The target is a globin from Bacillaceae.

Target sequence: MFDETKSPYYLLGEKQGIEKLVTTFYSLVSKDPLLSPLFPDDLTETAYKQTRFLSQFFGGPPLYTEEFGHPMLRARHMPFPITNTHAKAWINCMERAMTIQKLEPELQEFLLSRLKMTAYHMVNTNEDSERGENADTV

Starting nanobody, numbered sequentially along the chain: QLQLVESGGGLVQAGGSLRLSCTASGSVTAIGWFRQGPGKEREFVAYIIVKVGSMYYADSVKGRFTISRDNAKNTLYLQMNSLKSEDTAVYYCAAARYVFSADSPVWGKGTRVTVSS

Predicted structure:
């Protein structure tokens, strides 16, 4: 049972703990055939940004916003397709990374429930894999 | 910071051809063409997923438009053939360094294509 009076940022070990989780996550993403094409081969900048985003997302300092501006988590801001299958793969990689990092199971479940909502909120294209005519326009 | 520079728009007769160019100042993961016709929302035309080379087209342009990329010049092209009056729009180049992320995509300023009947 984790201490719910502390932010998830603190419980994850702050920026350094989140950095370890993100490093593990992108090692899995780089091997995932659905996700790897959506990311550059050199994941250094990607991991840096993700660490700052998750630090902020989980209640830490606004590390992403202060450097990069407001995060764009809405489907209509990304004109390239993000499908439910992509969101599922993303969550799967994150869940596996949390398991590898040995997060306390109830904390892991809590974090994943929040990340699932965000990942699926970014979906902008039907499951049929073509650029969807049903996606919101920019 | 990533910048996109478009060129190649203009006035052309129906049935004619036009080639658009978009040069990117840095690495991109996805890059493509979008257009906004009069009184319409911006819509997808064609894009490339750079790492795998996959090319995607809107149904309305399949067989008439060809997207391609010159890796050495970091330049995206849209060859538009058999142009129709409904192809009249401002054409925008857009790119993303990371597709499944909180980052904003980058948009060019657009280049106008007018197809006269």
């Amino acid at each position: 049972m984790f201490d719910e009076t502390k932010s998830p940022y603190y419980l994850l070990g702050e920026k350094q703990g989140i950095e370890k989780l993100v490093t593990t996550f992108y090692s899995l993403v780089s091997k995932d055939p659905l996700l790897s094409p959506l990311f550059p081969d050199d994941l250094t900048e990607t991991a840096y940004k993700q660490t700052r985003f998750l630090s902020q997302f989980f209640g830490g300092p606004p590390l992403y916003t202060e450097e990069f501006g407001h995060p764009m988590l809405r489907a209509r801001h990304m004109p390239f397709p993000i499908t439910n299958t992509h969101a599922k793969a993303w969550i799967n990689c994150m869940e596996r990374a949390m398991t590898i990092q040995k997060l306390e199971p109830e904390l892991q479940e809590f974090l994943l429930s929040r990340l699932k909502m965000t990942a699926y909120h970014m979906v902008n294209t039907n499951e049929d894999s073509e650029r969807g005519e049903n996606a919101d326009t920019v | 910071q990533l910048q996109l520079v478009e060129s190649g728009g203009g006035l052309v007769q129906a049935g004619g051809s036009l080639r658009l160019s978009c040069t990117a100042s840095g690495s991109v993961t996805a890059i493509g063409w979008f257009r906004q016709g009069p009184g319409k929302e911006r819509e997808f035309v064609a894009y490339i997923i750079v790492k795998v080379g996959s090319m995607y087209y809107a149904d309305s342009v399949k067989g008439r438009f060809t997207i391609s990329r010159d890796n050495a010049k970091n330049t995206l092209y849209l060859q538009m053939n058999s142009l129709k009056s409904e192809d009249t729009a401002v054409y925008y180049c857009a790119a993303a360094r990371y597709v499944f992320s909180a980052d904003s995509p980058v948009w060019g300023k657009g280049t106008r294509v007018t197809v006269s009947s």

Every structure here, and every gain, loss or tie in binding, is computed rather than measured.

## Candidate 1

Is binding better after Y47M+A102E, or not?

Prediction: Not. It is far worse, and the starting design remains the template. Binder Tyr47 originally rests against target Phe80, Pro81 and Arg131, while binder Ala102 touches target Phe53 and Pro71. The changed nanobody cannot be placed reliably, so its contacts are unknown. A charge beside Phe53 may be costly, but either change could be responsible.

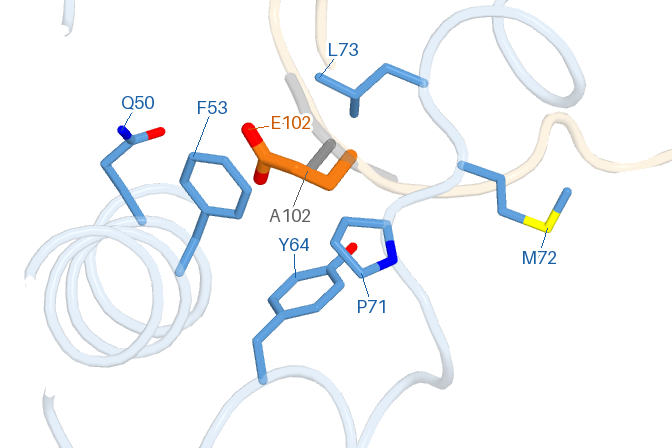
A102E near target Phe53, Pro71 and Met72, with the old side chain in gray, the new one in orange and target residues in blue. Throughout, dashed lines are the polar contacts of just the one model drawn; the description keeps to bonds found in a majority of the models.

## Candidate 2

In what direction, if any, would A30V+F100L move binding?

Prediction: Downward. Binder Phe100 sits in a largely hydrophobic target pocket formed by Phe39, Ile82, His86, Ala87, Trp90, Ala119 and Met122. Leucine reaches only part of that lining, and the nanobody shifts. Binder residue 30 touches target Phe80 as either alanine or valine. A less filled pocket or crowding at Phe80 could explain the loss.

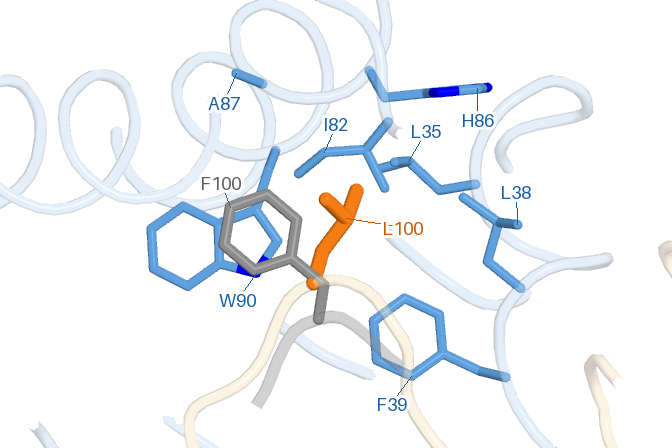
F100L among target Phe39, Ile82, His86 and Trp90.

## Candidate 3

Is T29Y+A30V deleterious to binding?

Prediction: Yes, it is deleterious. Binder Thr29 lies against target Leu38 and Phe39, whereas tyrosine meets Pro40 instead. Binder Val30 keeps the contact with target Phe80, but the nanobody moves and its Phe100 loses target His86 and Ala87. Both shifted candidates share A30V, which makes it a suspect without isolating it.

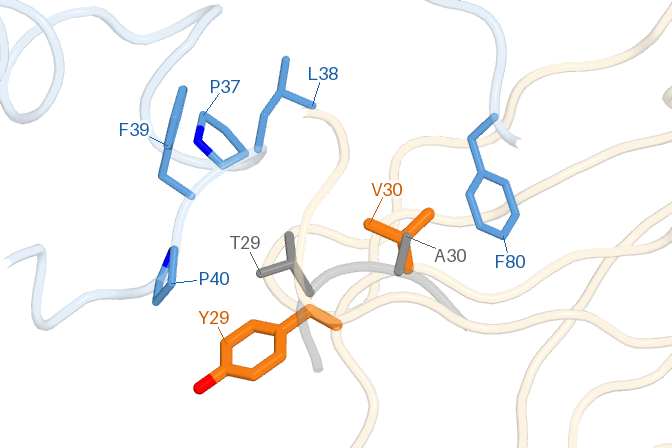
T29Y+A30V with target Leu38, Phe39, Pro40 and Phe80.

## Candidate 4

Does Y47H make binding better, or not?

Prediction: Better, yes, and Y47H enters the template. The binder's histidine keeps tyrosine's contacts with target Phe80 and Pro81 and gives up the one with Arg131. The smaller ring may fit this loop more comfortably, though no new contact accounts for the gain.

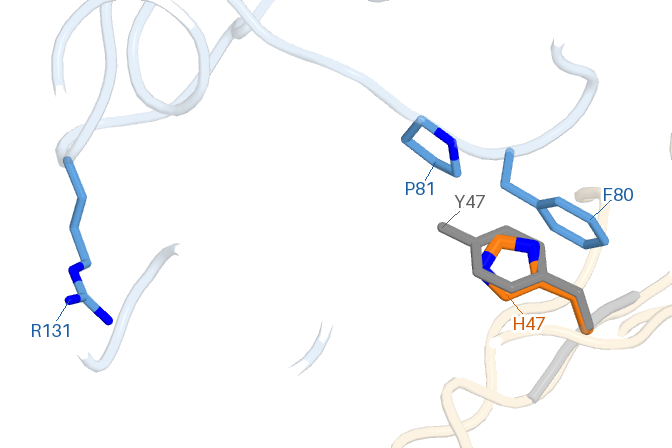
Y47H beside target Phe80, Pro81 and Arg131.

## Candidate 5

Which way, if at all, would A94F move binding?

Prediction: Sharply downward. Binder Ala94 only grazes target Pro79 and Phe80, and phenylalanine presses against both. Meanwhile binder Phe34 loses target Phe80, and binder Tyr98 loses a hydrogen bond to target Glu45. Despite some new contacts elsewhere, the ring appears to disrupt an already close fit.

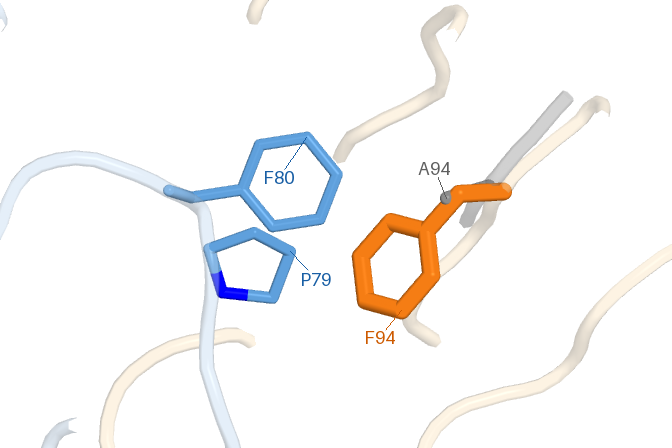
A94F next to target Pro79 and Phe80.

## Candidate 6

Is I49L+A102Y harmful to binding?

Prediction: No, it is advantageous, and both changes join the template. Binder Tyr102 retains alanine's contacts with target Phe53 and Pro71 and its backbone hydrogen bond to Met72. It also reaches target Tyr64 and Met122 and hydrogen-bonds to Gln50. Binder residue 49 trades target Pro37 for Leu38. A ring with a polar tip seems to fill space that alanine leaves empty, although the leucine may contribute too.

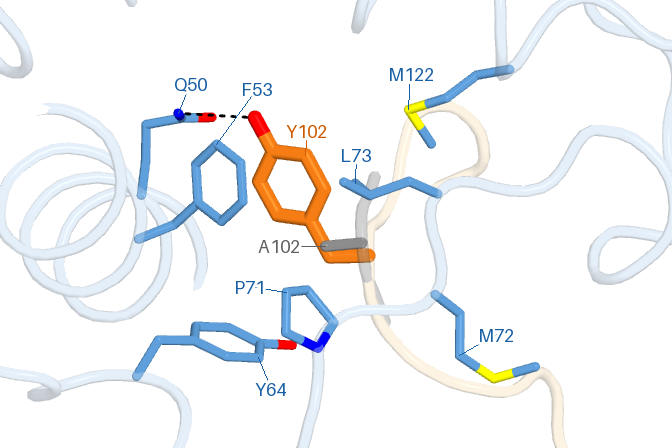
A102Y among target Gln50, Phe53, Tyr64, Pro71 and Met122.

## Candidate 7

Is binding stronger after F100T, or not?

Prediction: Not. It is far weaker. Of the target pocket around binder Phe100, threonine touches only Phe39, leaving Ile82, Trp90 and the rest behind. A small, polar side chain probably cannot replace the hydrophobic surface that the ring buries.

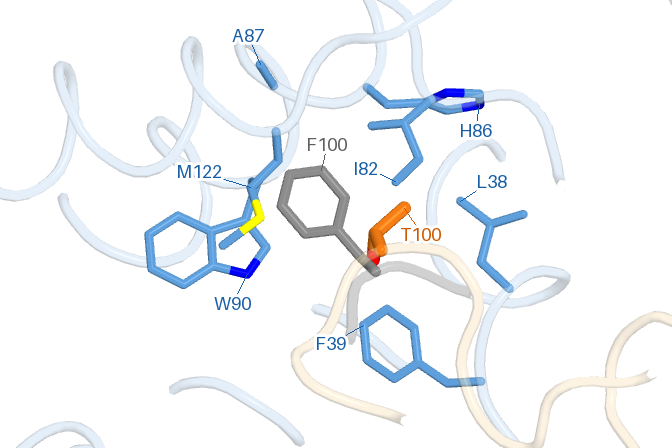
F100T with target Phe39, Ile82, Trp90 and Met122.

## Candidate 8

In what direction, if any, would A30W shift binding?

Prediction: Steeply downward. Binder Ala30 touches only target Phe80, while tryptophan spreads over Met78 and Pro79 as well. However, binder Phe34 and Ala96 both lose their hold on Phe80. The bulky indole seems to gain its contacts by displacing its neighbors.

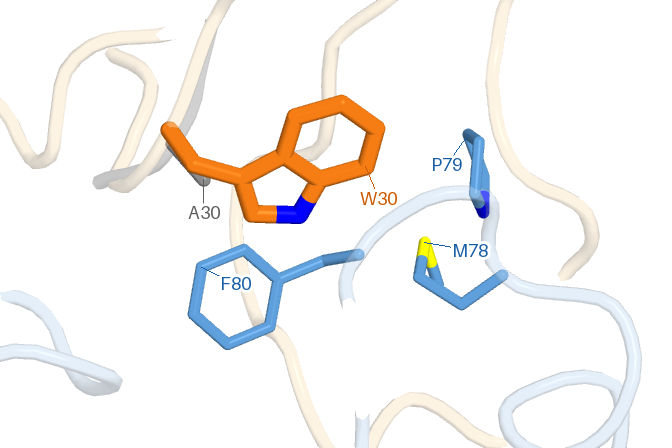
A30W alongside target Met78, Pro79 and Phe80.

## Candidate 9

Is R97V+P105Q detrimental to binding?

Prediction: Yes, severely. Binder Arg97 forms a salt bridge with target Glu45, whereas valine merely brushes target Pro40. Binder Pro105 lies along target His77, Met78 and Pro79, and glutamine loses His77. Removing the charge pair or the proline's rigidity could each hurt, and this candidate cannot separate them.

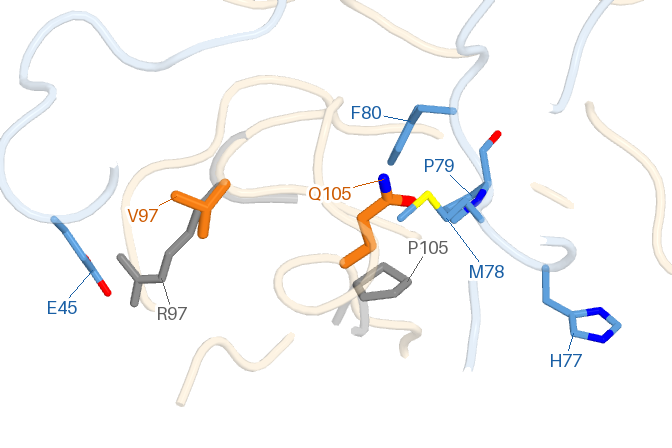
R97V+P105Q with target Glu45, His77, Met78 and Pro79.

## Candidate 10

Does Y56I+A96K improve binding, or not?

Prediction: It does not. Binding is much worse. Binder Ala96 nestles against target Met78 and Phe80, and lysine keeps only Phe80. Binder residue 56 loses target Glu133 and makes only glancing contacts as isoleucine. A long, charged side chain plausibly suits the nonpolar patch at Phe80 poorly, though Y56I may share the blame.

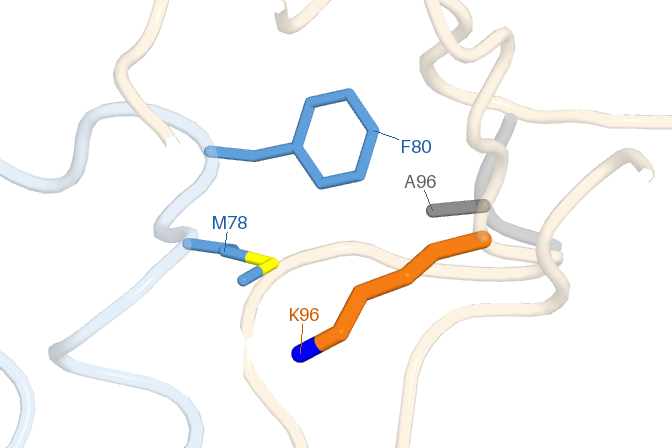
A96K beside target Met78 and Phe80.

## Candidate 11

Where, if anywhere, would A96Y take binding?

Prediction: Far downward. Binder Tyr96 keeps target Met78, adds His77 and Pro79, and hydrogen-bonds to the His77 backbone. Yet it loses alanine's contact with target Phe80, and binder Phe34 loses Phe80 too. Together with the lysine result, this suggests that position 96 has room only for something small.

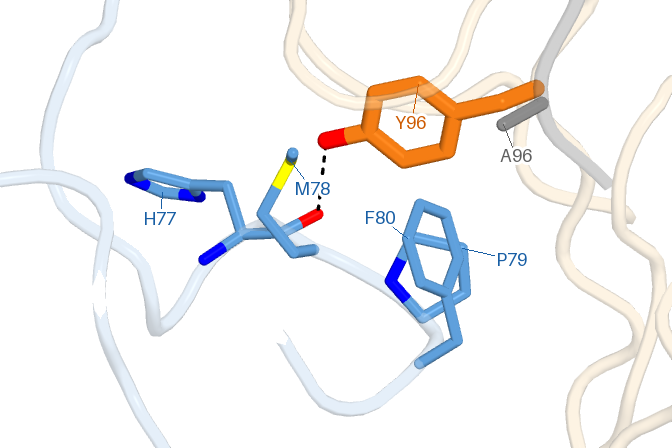
A96Y near target His77, Met78, Pro79 and Phe80.

## Candidate 12

Is S104M deleterious to binding of the globin?

Prediction: Yes, strongly so. Binder Ser104 scarcely reaches target Met72, while methionine settles against both Met72 and His77. Nothing is visibly lost elsewhere, so the contacts do not explain the drop.

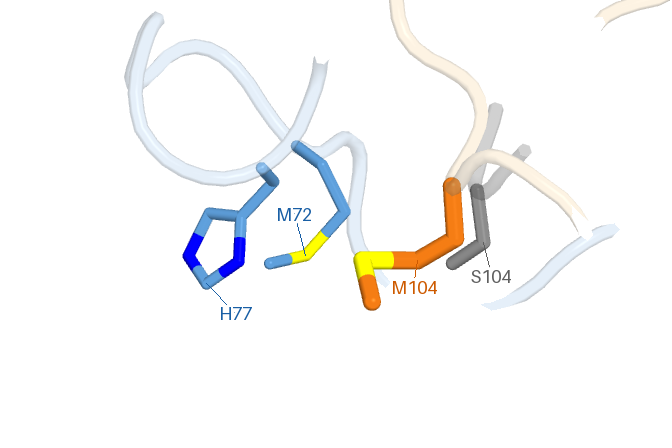
S104M with target Met72 and His77.

## Candidate 13

Is binding better after H47Y+F100I, or not?

Prediction: Not better; it is about the same, and the template stands. Binder residue 47 keeps target Phe80 and Pro81 but loses histidine's contact with Asn134. Binder Ile100 holds target Phe39, Ile82 and Trp90 and adds Leu38, while missing the rest of phenylalanine's pocket. Isoleucine may preserve hydrophobic packing that threonine cannot. Still, given the earlier preference for histidine, the contacts do not fully explain the tie.

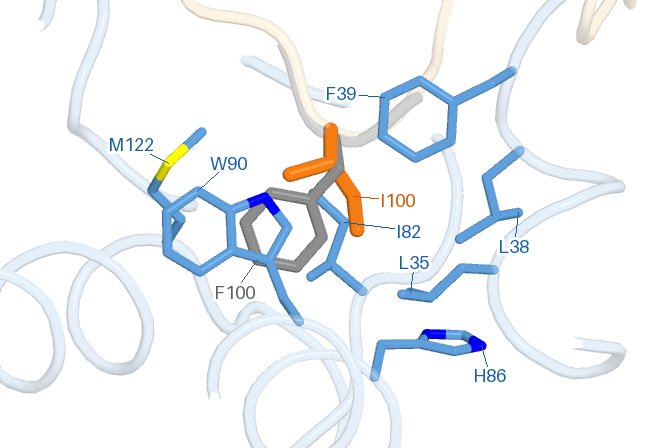
F100I among target Leu38, Phe39, Ile82 and Trp90.

## Candidate 14

In what direction, if any, would G32M move binding?

Prediction: Downward, by a lot. Binder Gly32 hardly meets target Phe80, whereas methionine lies against Pro79 and Phe80. Binder Phe34 and Ala96 then lose Phe80, and binder Pro105 loses target Met78. Glycine's lack of a side chain probably leaves space that this target loop needs.

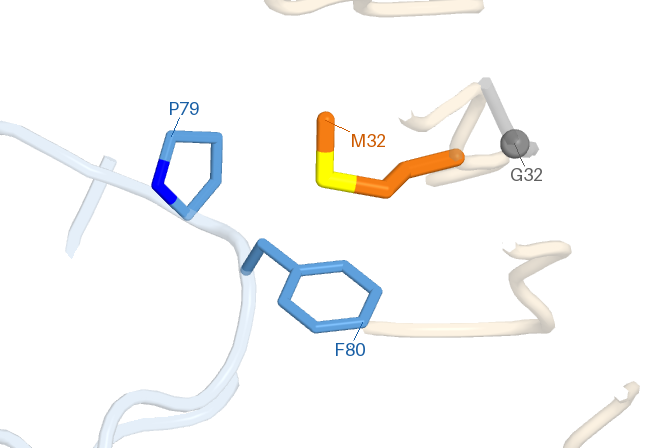
G32M next to target Pro79 and Phe80.

## Candidate 15

Does Y56D+Y98T harm binding?

Prediction: No, it helps, and the template takes both changes. Binder residue 56 exchanges a contact with target Glu133 for a salt bridge with Arg131. Binder Thr98 keeps tyrosine's contacts with target Phe39 and Pro40, and hydrogen-bonds to target Thr46, which the ring only touches. Either new polar interaction could underlie the gain.

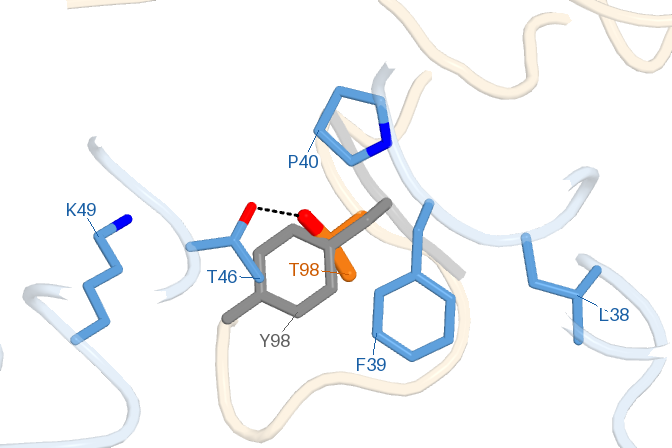
Y98T beside target Phe39, Pro40 and Thr46.

## Candidate 16

Is binding improved by S54Q+D56L, or not?

Prediction: Not improved; it is essentially unchanged, and neither change is kept. Binder residue 54 has no lasting target contact in either form. Binder Leu56 has none either, and the salt bridges from binder Asp56 and Asp59 to target Arg131 both disappear. Those bridges thus seem to add little, which points indirectly to Y98T as the source of the previous gain.

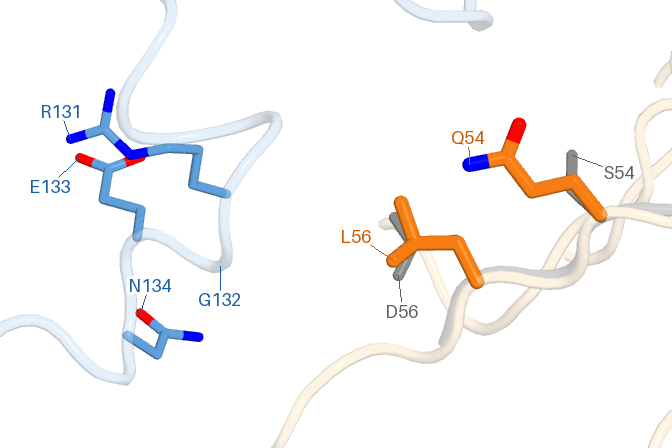
S54Q+D56L with target Arg131, Glu133 and Asn134.

## The resulting design

The best design carries Y47H+I49L+Y56D+Y98T+A102Y. It is predicted to bind far better than the start, with a confidently modelled interface.

Final sequence: QLQLVESGGGLVQAGGSLRLSCTASGSVTAIGWFRQGPGKEREFVAHILVKVGSMDYADSVKGRFTISRDNAKNTLYLQMNSLKSEDTAVYYCAAARTVFSYDSPVWGKGTRVTVSS

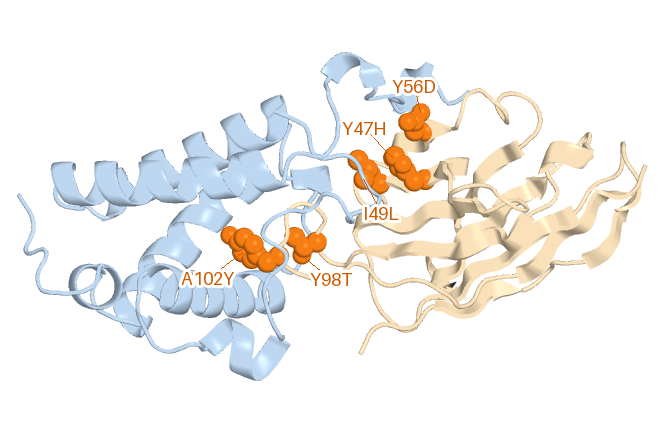
The whole final complex, with the target in pale blue, the binder in pale orange and side chains that differ from the start as orange spheres.

## What does this target want from a binder?

The predictions favor a large hydrophobic side chain at binder position 100, in the target pocket around Phe39, Ile82 and Trp90. Phenylalanine fills it most fully, isoleucine is tolerated in one pairing, and threonine fares very badly. At binder position 102 they favor tyrosine, reaching target Gln50, Phe53 and Met122, in company with binder Leu49. Backbone hydrogen bonds from binder Val99 and Tyr102 to target Leu38 and Met72, respectively, flank the pocket-filling residue.

Around this core, the models favor histidine over tyrosine at binder position 47 and, less certainly, threonine at 98. Binder Arg97, paired with target Glu45, is best retained along with binder Pro105 and Ser104. Salt bridges to target Arg131 appear optional.

The main thing to avoid is added bulk facing the target loop from Met78 to Phe80. Predicted binding is best with binder Ala30, Gly32, Ala94 and Ala96 left small. Larger side chains there often gain contacts of their own while separating binder Phe34 from target Phe80.